User: What chemical problem does this site on a Bacteroidota/Chlorobiota group shikimate kinase pose for a 67-residue minibinder?

Target: MVERQNKIYLTGFMGSGKSTLAPLLANVLGYTVLDLDAEIERLNNMTISEMFRIHGESYFREKEHTILLQTKQEENIIVALGGGTITIGDNLDIIKSSGLLVYLKTTPEVILRRVKRKETRPMLHDEKGIVLTDDALRERIRALLAKREPFYSQADITIEVGDVAIAFTVDRIIKSIRKHIDE

Starting binder: MTEEEKKEIVEKLYDIEDELNAMAIKLIKQLGKTKDKKEKKDIKKEIKILYEAHMEVLAARRKLEAL

Structure prediction before any mutation:
């Protein structure tokens, strides 16, 4: 029996729906789910923001890399990545050699709306902690997305997500994953 | 209609879309736990109806945003 790829990694910018979509996809496929950022926070008993502040970025990136390597031994799993995970070190190579990378692509406008409506995040504040205007926030999103797009675009599957019902998005992702596996 | 009135209605429509998505999420999770073929078919029908309803609310919101 030829071994099939059975690890699915989800990447995309914050507000792309990774954390909501990952458990739904896992449920449909009969897979387990790992939210990488949430797992790092659980194991270290602190938020990522606290981790950066107390221990620095390199500490977080080491914990991130360690857990990512551990996913290589898992089967039938959906891994929701942090938005910047694939841009760090050899993480993209690890992911692509281990499983199927799915990019949840969305526009700056959709990201802006989702971030403002339902989330409080460091992205909403400038370096001084002052709340960004809509225009400043949009430009920050666009700039960060542009920096990360060369990494995101290396995904095996790209799904445009956005201003549609979530059930449609789930169906599209599942069909694309199944099609890719059958090839 | 004033810009404030338009923004208020648009936000209410987004809230409705959020609720429709929440219902769909619940049904998708239920579908993944269901083994009976007839029950699965019924759940899929409900998801389809929710999708169609959501797309109509979204269309109405987009028309209002364009005003």
């Amino acid at each position: 029996m030829v071994e099939r790829q059975n690890k699915i990694y989800l990447t995309g910018f914050m507000g792309s729906g990774k954390s909501t979509l990952a458990p739904l996809l896992a449920n449909v496929l009969g897979y387990t789910v790992l939210d990488l950022d949430a797992e790092i926070e659980r194991l270290n008993n602190m938020t990522i923001s606290e981790m950066f502040r107390i221990h620095g970025e390199s500490y977080f990136r080491e914990k991130e890399h360690t857990i990512l390597l551990q996913t290589k031994q898992e089967e039938n799993i959906i891994v929701a990545l942090g938005g910047g995970t694939i841009t760090i070190g050899d993480n993209l190579d690890i992911i692509k050699s281990s499983g199927l990378l799915v990019y949840l692509k969305t526009t700056p406008e959709v990201i802006l709306r989702r971030v403002k409506r339902k989330e409080t995040r460091p992205m909403l504040h400038d370096e001084k902690g002052i709340v960004l205007t809509d225009d400043a926030l949009r430009e920050r999103i666009r700039a960060l997305l542009a920096k990360r797009e060369p990494f995101y675009s290396q995904a095996d599957i790209t799904i445009e997500v956005g201003d549609v019902a979530i059930a449609f998005t789930v169906d599209r992702i599942i069909k694309s994953i199944r099609k890719h596996i059958d090839e | 209609m004033t810009e404030e009135e338009k923004k208020e209605i648009v936000e209410k429509l987004y809230d409705i879309e959020d609720e429709l998505n929440a219902m769909a999420i619940k049904l998708i999770k239920q579908l993944g736990k269901t083994k009976d073929k007839k029950e699965k078919k019924d759940i899929k029908k409900e998801i389809k109806i929710l999708y169609e309803a959501h797309m109509e609310v979204l269309a109405a919101r987009r028309k209002l945003e364009a005003l």

Expert: The binder has to match charged and greasy surfaces at once. The target presents two helical arginines, R113 and R117, an acidic D163 in a loop with V164 and A165, and nonpolar helical residues including L24, I166, A167 and F168. Every structure and effect here comes from a computed assessment of the interface, with nothing measured. Substitutions are always in the binder, and each mutant is compared with the template, the best design so far.

User: Do N to E at position 21 and H to Y at position 54 together weaken or strengthen binding?

Expert: They strengthen predicted binding, and this mutant becomes the template. In helix 1, N21 hydrogen-bonds to the backbone of target I166, while E21 reaches that of both I166 and A167. In helix 2, H54 rests against target A165; the larger Y54 also covers V164 and F168 and hydrogen-bonds to the backbone of D163 and A165. Binder A24 and L50 gain contact with target F168 too. Fuller packing and hydrogen bonding probably help, but neither substitution can be credited alone.

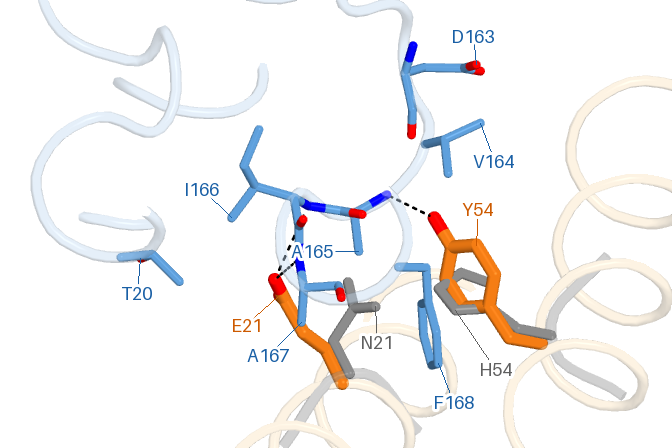
N to E at position 21 and H to Y at position 54, with old side chains gray, new ones orange, and target residues, including D163 through F168, blue. Throughout, dashed lines are the polar contacts of just the one model drawn; the text follows the consensus of the predictions, so the two can differ.

User: Is the mutant with V to L at position 10 a better binder than the template?

Expert: Yes, it is predicted to be better, and L10 is carried forward. Neither side chain at this helix 1 position keeps contact with the target. Elsewhere, binder R61 gains a hydrogen bond to the backbone of target D163, while binder E65 approaches that same acid. Any effect seems indirect, and the contacts do not settle its cause.

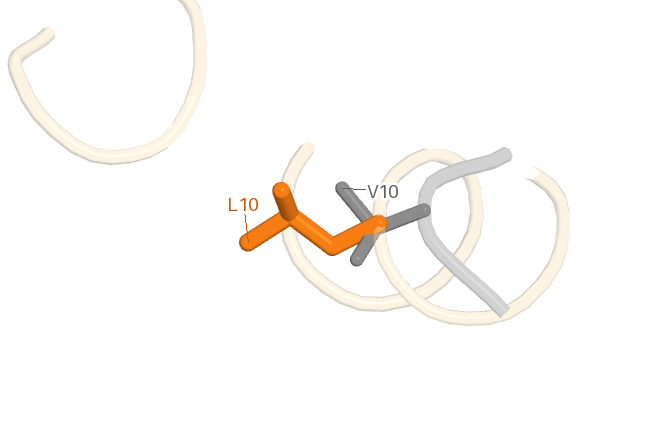
V to L at position 10, with no target residue near enough to draw.

User: Any binding benefit from R to T at position 62?

Expert: None; it is a predicted liability, so R62 stays. This helix 2 arginine forms a salt bridge with target D163, whereas the short, neutral threonine makes no lasting contact. Neighbouring binder R61 also loses its hydrogen bond to the D163 backbone. A long, positive side chain seems to help hold this loop.

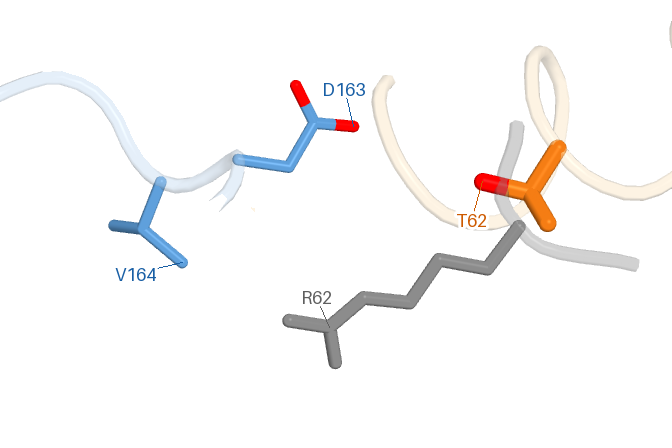
R to T at position 62, with target D163 and V164.

User: Do I to L at position 25 and R to M at position 61 strengthen or weaken binding?

Expert: They greatly weaken predicted binding, and both are dropped. In the template, I25 in helix 1 nestles against target T20, L24 and A167, while R61 in helix 2 salt-bridges to target D163. The mutant cannot be placed reliably. Methionine lacks the charge and leucine branches differently, so either or both could be responsible.

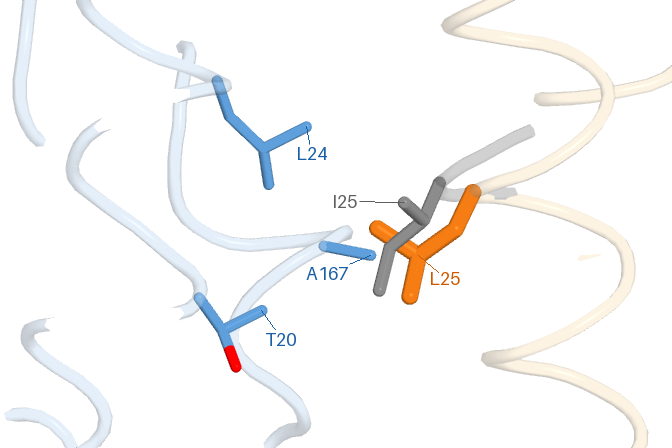
I to L at position 25, with target T20, L24 and A167.

User: Do R to K at position 61 and R to V at position 62 make a better binder?

Expert: No, a far poorer one in the predictions, so the template stands. Both arginines lose their salt bridges to target D163. K61 keeps its positive charge but lies near the target's like-charged R113, and V62 has no stable partner. Losing the whole grip on D163 plausibly explains the size of the drop, though lysine's own share is unknown.

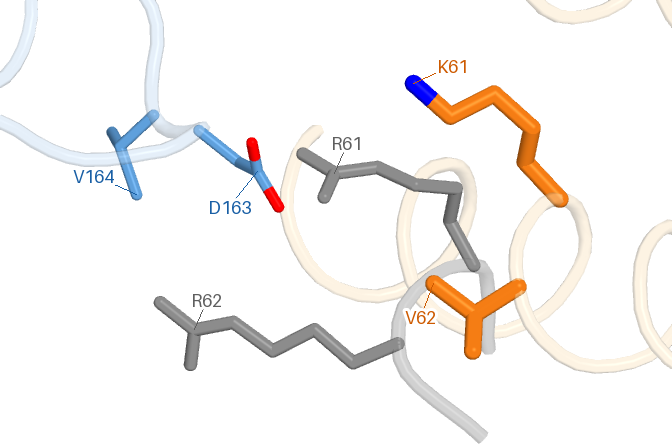
R to K at position 61 and R to V at position 62, with target D163 and V164.

User: Is anything gained from E to A at position 21?

Expert: No, it harms predicted binding, and E21 is kept. Glutamate hydrogen-bonds to the backbone of target I166 and A167, while alanine only grazes A165, A167 and F168. Binder R61 also loses its bond to the target backbone. Backbone NH groups at the start of a helix often welcome a carboxylate, which may be why glutamate suits this spot.

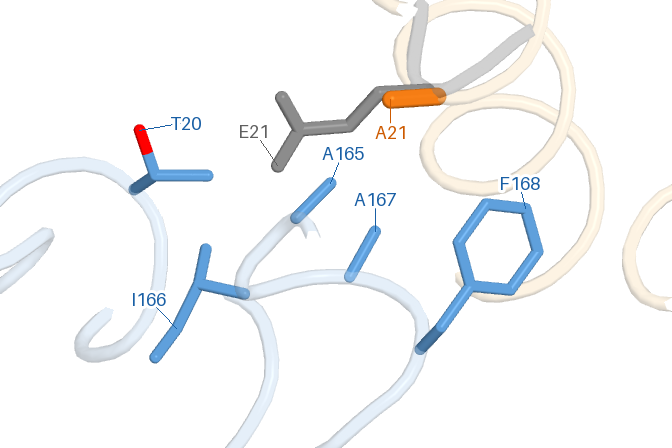
E to A at position 21, with target T20 and A165 through F168.

User: Does E to K at position 46 weaken or strengthen binding?

Expert: Neither; predicted binding is about steady, and the template keeps E46. This helix 2 position has no persistent target contact with either residue, which probably explains why reversing its charge is tolerated.

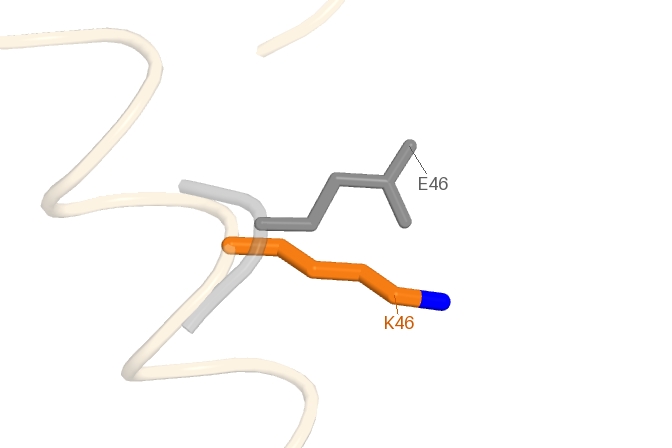
E to K at position 46, with no target residue within drawing range.

User: Does I to D at position 25 give a better binder than the template?

Expert: No, it is predicted to be much poorer, so I25 remains. Isoleucine fits against target T20, L24 and A167, but the aspartate mutant has no dependable binding arrangement. Burying a charge against this largely nonpolar patch would strip away its water with little compensation, a likely reason for the loss.

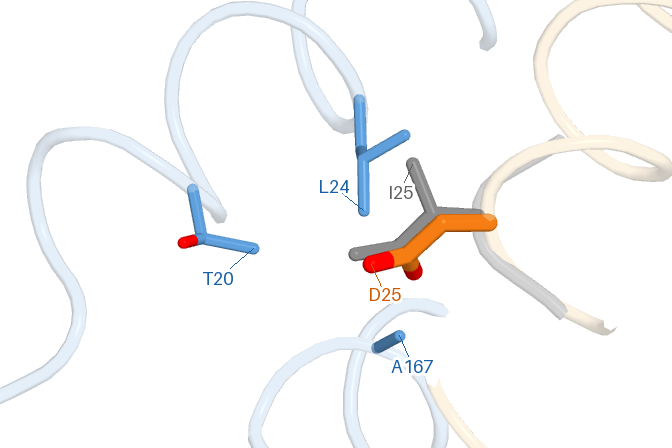
I to D at position 25, laid onto the template's pose, with target T20, L24 and A167.

User: Any benefit from D to E at position 15 with R to E at position 62?

Expert: None; the pair is a large predicted liability and is discarded. D15 in helix 1 salt-bridges to target R117, but the longer E15 holds no contact despite having the same charge. E62 puts a negative charge beside target D163, where arginine offers attraction, and binder R61 loses its backbone bond there. Two charge pairings fail together, so their costs cannot be separated.

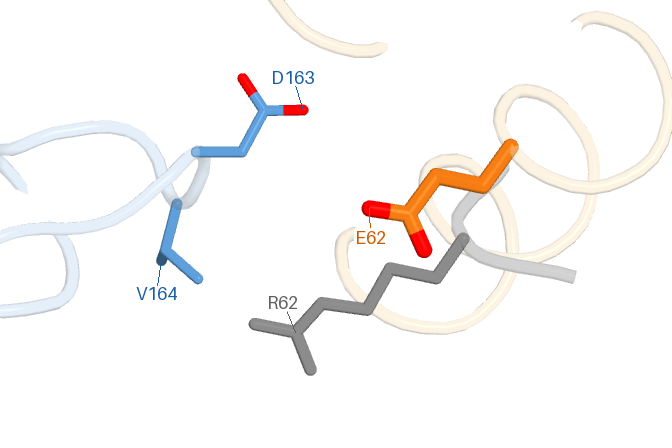
R to E at position 62, with target D163 and V164.

User: Is binding weaker or stronger with Y to D at position 14?

Expert: Weaker, as modelled, so Y14 stays. This helix 1 tyrosine lies against target R113 and R117. Aspartate gains a salt bridge to R117 but leaves R113. Meanwhile, binder E11 loses its bridge to R117, and binder R61 gives up its bridge and hydrogen bond to target D163 and touches R113. One new ion pair apparently cannot repay that wider rearrangement.

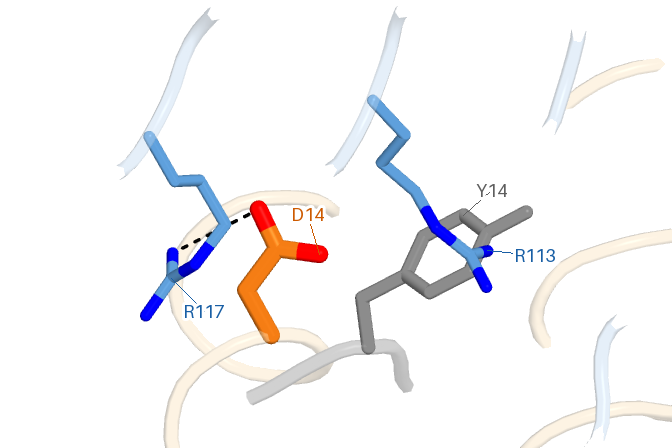
Y to D at position 14, with target R113 and R117.

User: Is the mutant with Y to E at position 54 and R to I at position 62 the better binder?

Expert: No, its predicted binding is far poorer, and neither is adopted. The substitutions remove the ring that covers target V164, A165 and F168, along with a positive partner for D163. Both losses could matter, but the mutant's placement is too uncertain to describe new contacts.

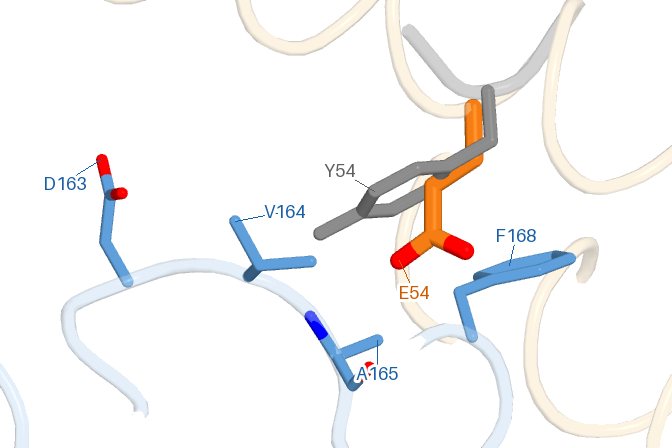
Y to E at position 54, laid onto the template's pose, with target D163, V164, A165 and F168.

User: Does binding benefit from E to P at position 21?

Expert: No, the predicted harm is large, and the template is unchanged. No trustworthy complex emerges. Proline cannot reproduce glutamate's hydrogen bonds to the backbone of target I166 and A167. It may also distort helix 1, which would explain why it fares worse than alanine.

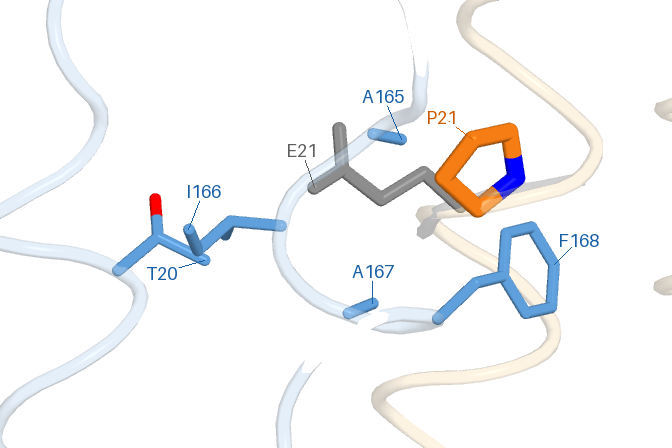
E to P at position 21, with target T20 and A165 through F168.

User: Does L to K at position 20 weaken or strengthen binding?

Expert: It strengthens predicted binding, and K20 joins the template. Both leucine and lysine at this helix 1 position merely brush target F168. Elsewhere, binder E65 gains a salt bridge to target R113, while binder I25 loses contact with target A167. These shifts do not clearly explain the improvement.

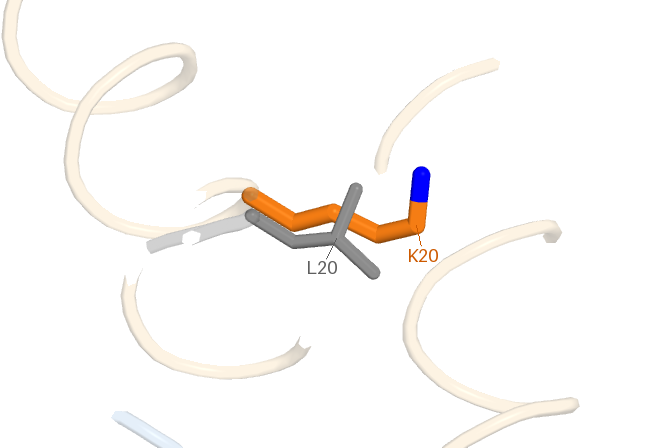
L to K at position 20, with no target residue close enough to show.

User: Do E to P at position 17 and E to I at position 65 improve on the template?

Expert: No, the mutant is expected to bind far more poorly and is set aside. E17 in helix 1 only skims target D163, while E65 in helix 2 pairs with target R113 and sits near D163. The mutant's position on the target is unresolved. Proline may disrupt its helix, but the loss of E65's charge could also contribute.

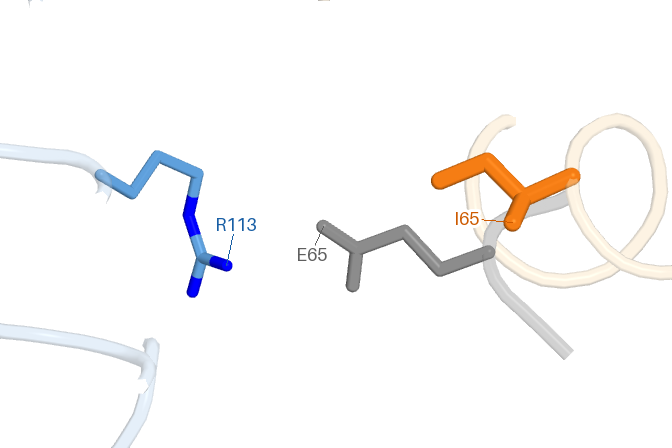
E to I at position 65, with target R113.

User: Any binding benefit from E to K at position 56?

Expert: No benefit and no harm are predicted, so E56 is retained. Neither side chain at this helix 2 position engages the target consistently, which likely leaves its charge with little influence.

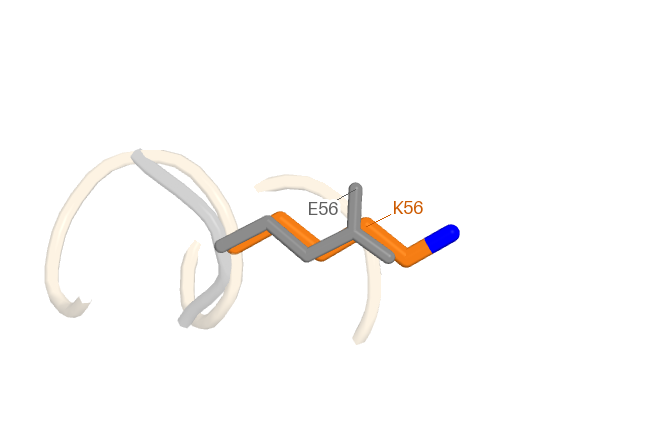
E to K at position 56, with no target residue near enough to appear.

User: Does I to L at position 9 strengthen or weaken binding?

Expert: Neither; computed binding is about level, and I9 stays. Neither residue holds a target contact from this spot in helix 1. The bridge between binder E65 and target R113 disappears without evident cost, which cautions against crediting it for the gain with K20.

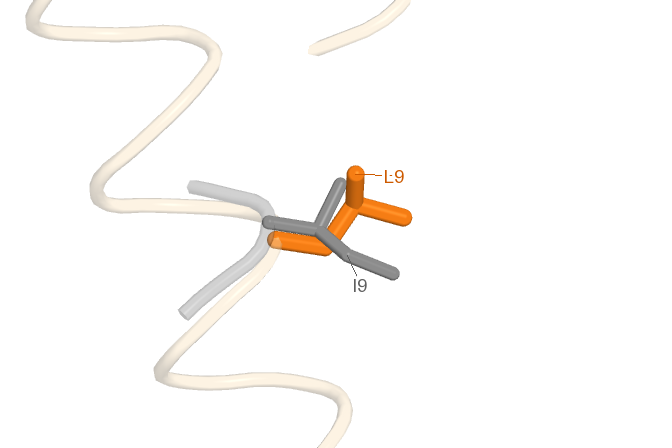
I to L at position 9, with no target residue in drawing range.

User: Do E to K at position 21 and Y to E at position 54 yield a better binder?

Expert: No, a far poorer one by prediction, so the template holds. The mutant has no reliable docking position. Lysine cannot accept the hydrogen bonds that E21 takes from target I166 and A167, and E54 replaces a ring suited to target V164, A165 and F168 with a charge. Either mismatch may contribute.

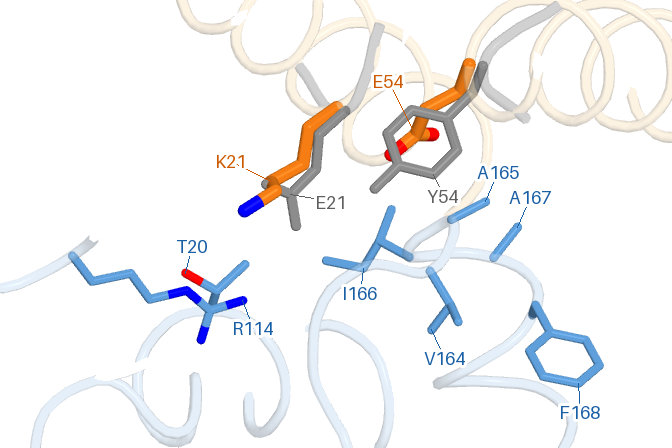
E to K at position 21 and Y to E at position 54, with target T20, R114 and V164 through F168.

User: Which design is best overall?

Expert: It combines V to L at position 10, L to K at position 20, N to E at position 21 and H to Y at position 54. It is predicted to bind far better than the starting design, with a confidently modelled interface.

Final binder: MTEEEKKEILEKLYDIEDEKEAMAIKLIKQLGKTKDKKEKKDIKKEIKILYEAYMEVLAARRKLEAL

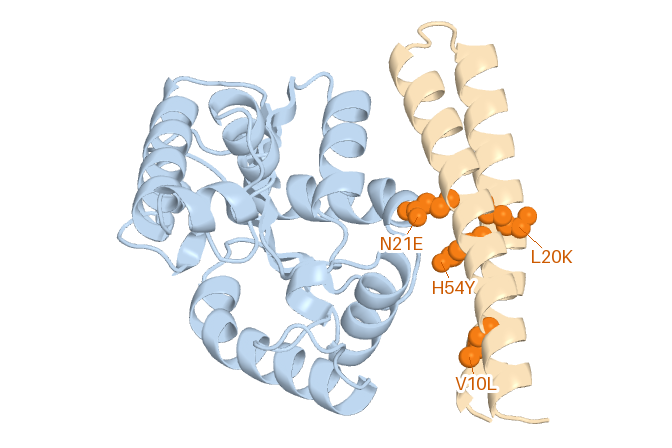
The whole final complex, with the target pale blue, the binder pale orange, and side chains that differ from the start as orange spheres.

User: What does this target want from a binder?

Expert: On binder helix 1, the predictions favor glutamate at 21 for the backbone of target I166 and A167, and nonpolar I25 against target T20 and L24, with binder I28 packing alongside. They favor tyrosine over aspartate at 14, against target R113 and R117, while the binder's acidic E11, D15 and D18 pair with R117.

On helix 2, they favor aromatic Y54 over target V164, A165 and F168, and arginines at 61 and 62 for target D163, although the evidence for 54 and 61 comes only from paired substitutions. Binder L10 and K20 help for unclear reasons, while positions 9, 46 and 56 tolerate the changes tried.

The predictions argue against proline within helix 1, aspartate on the nonpolar patch, removing the hydrogen-bond acceptor at 21, and depriving target D163 of its arginine partners.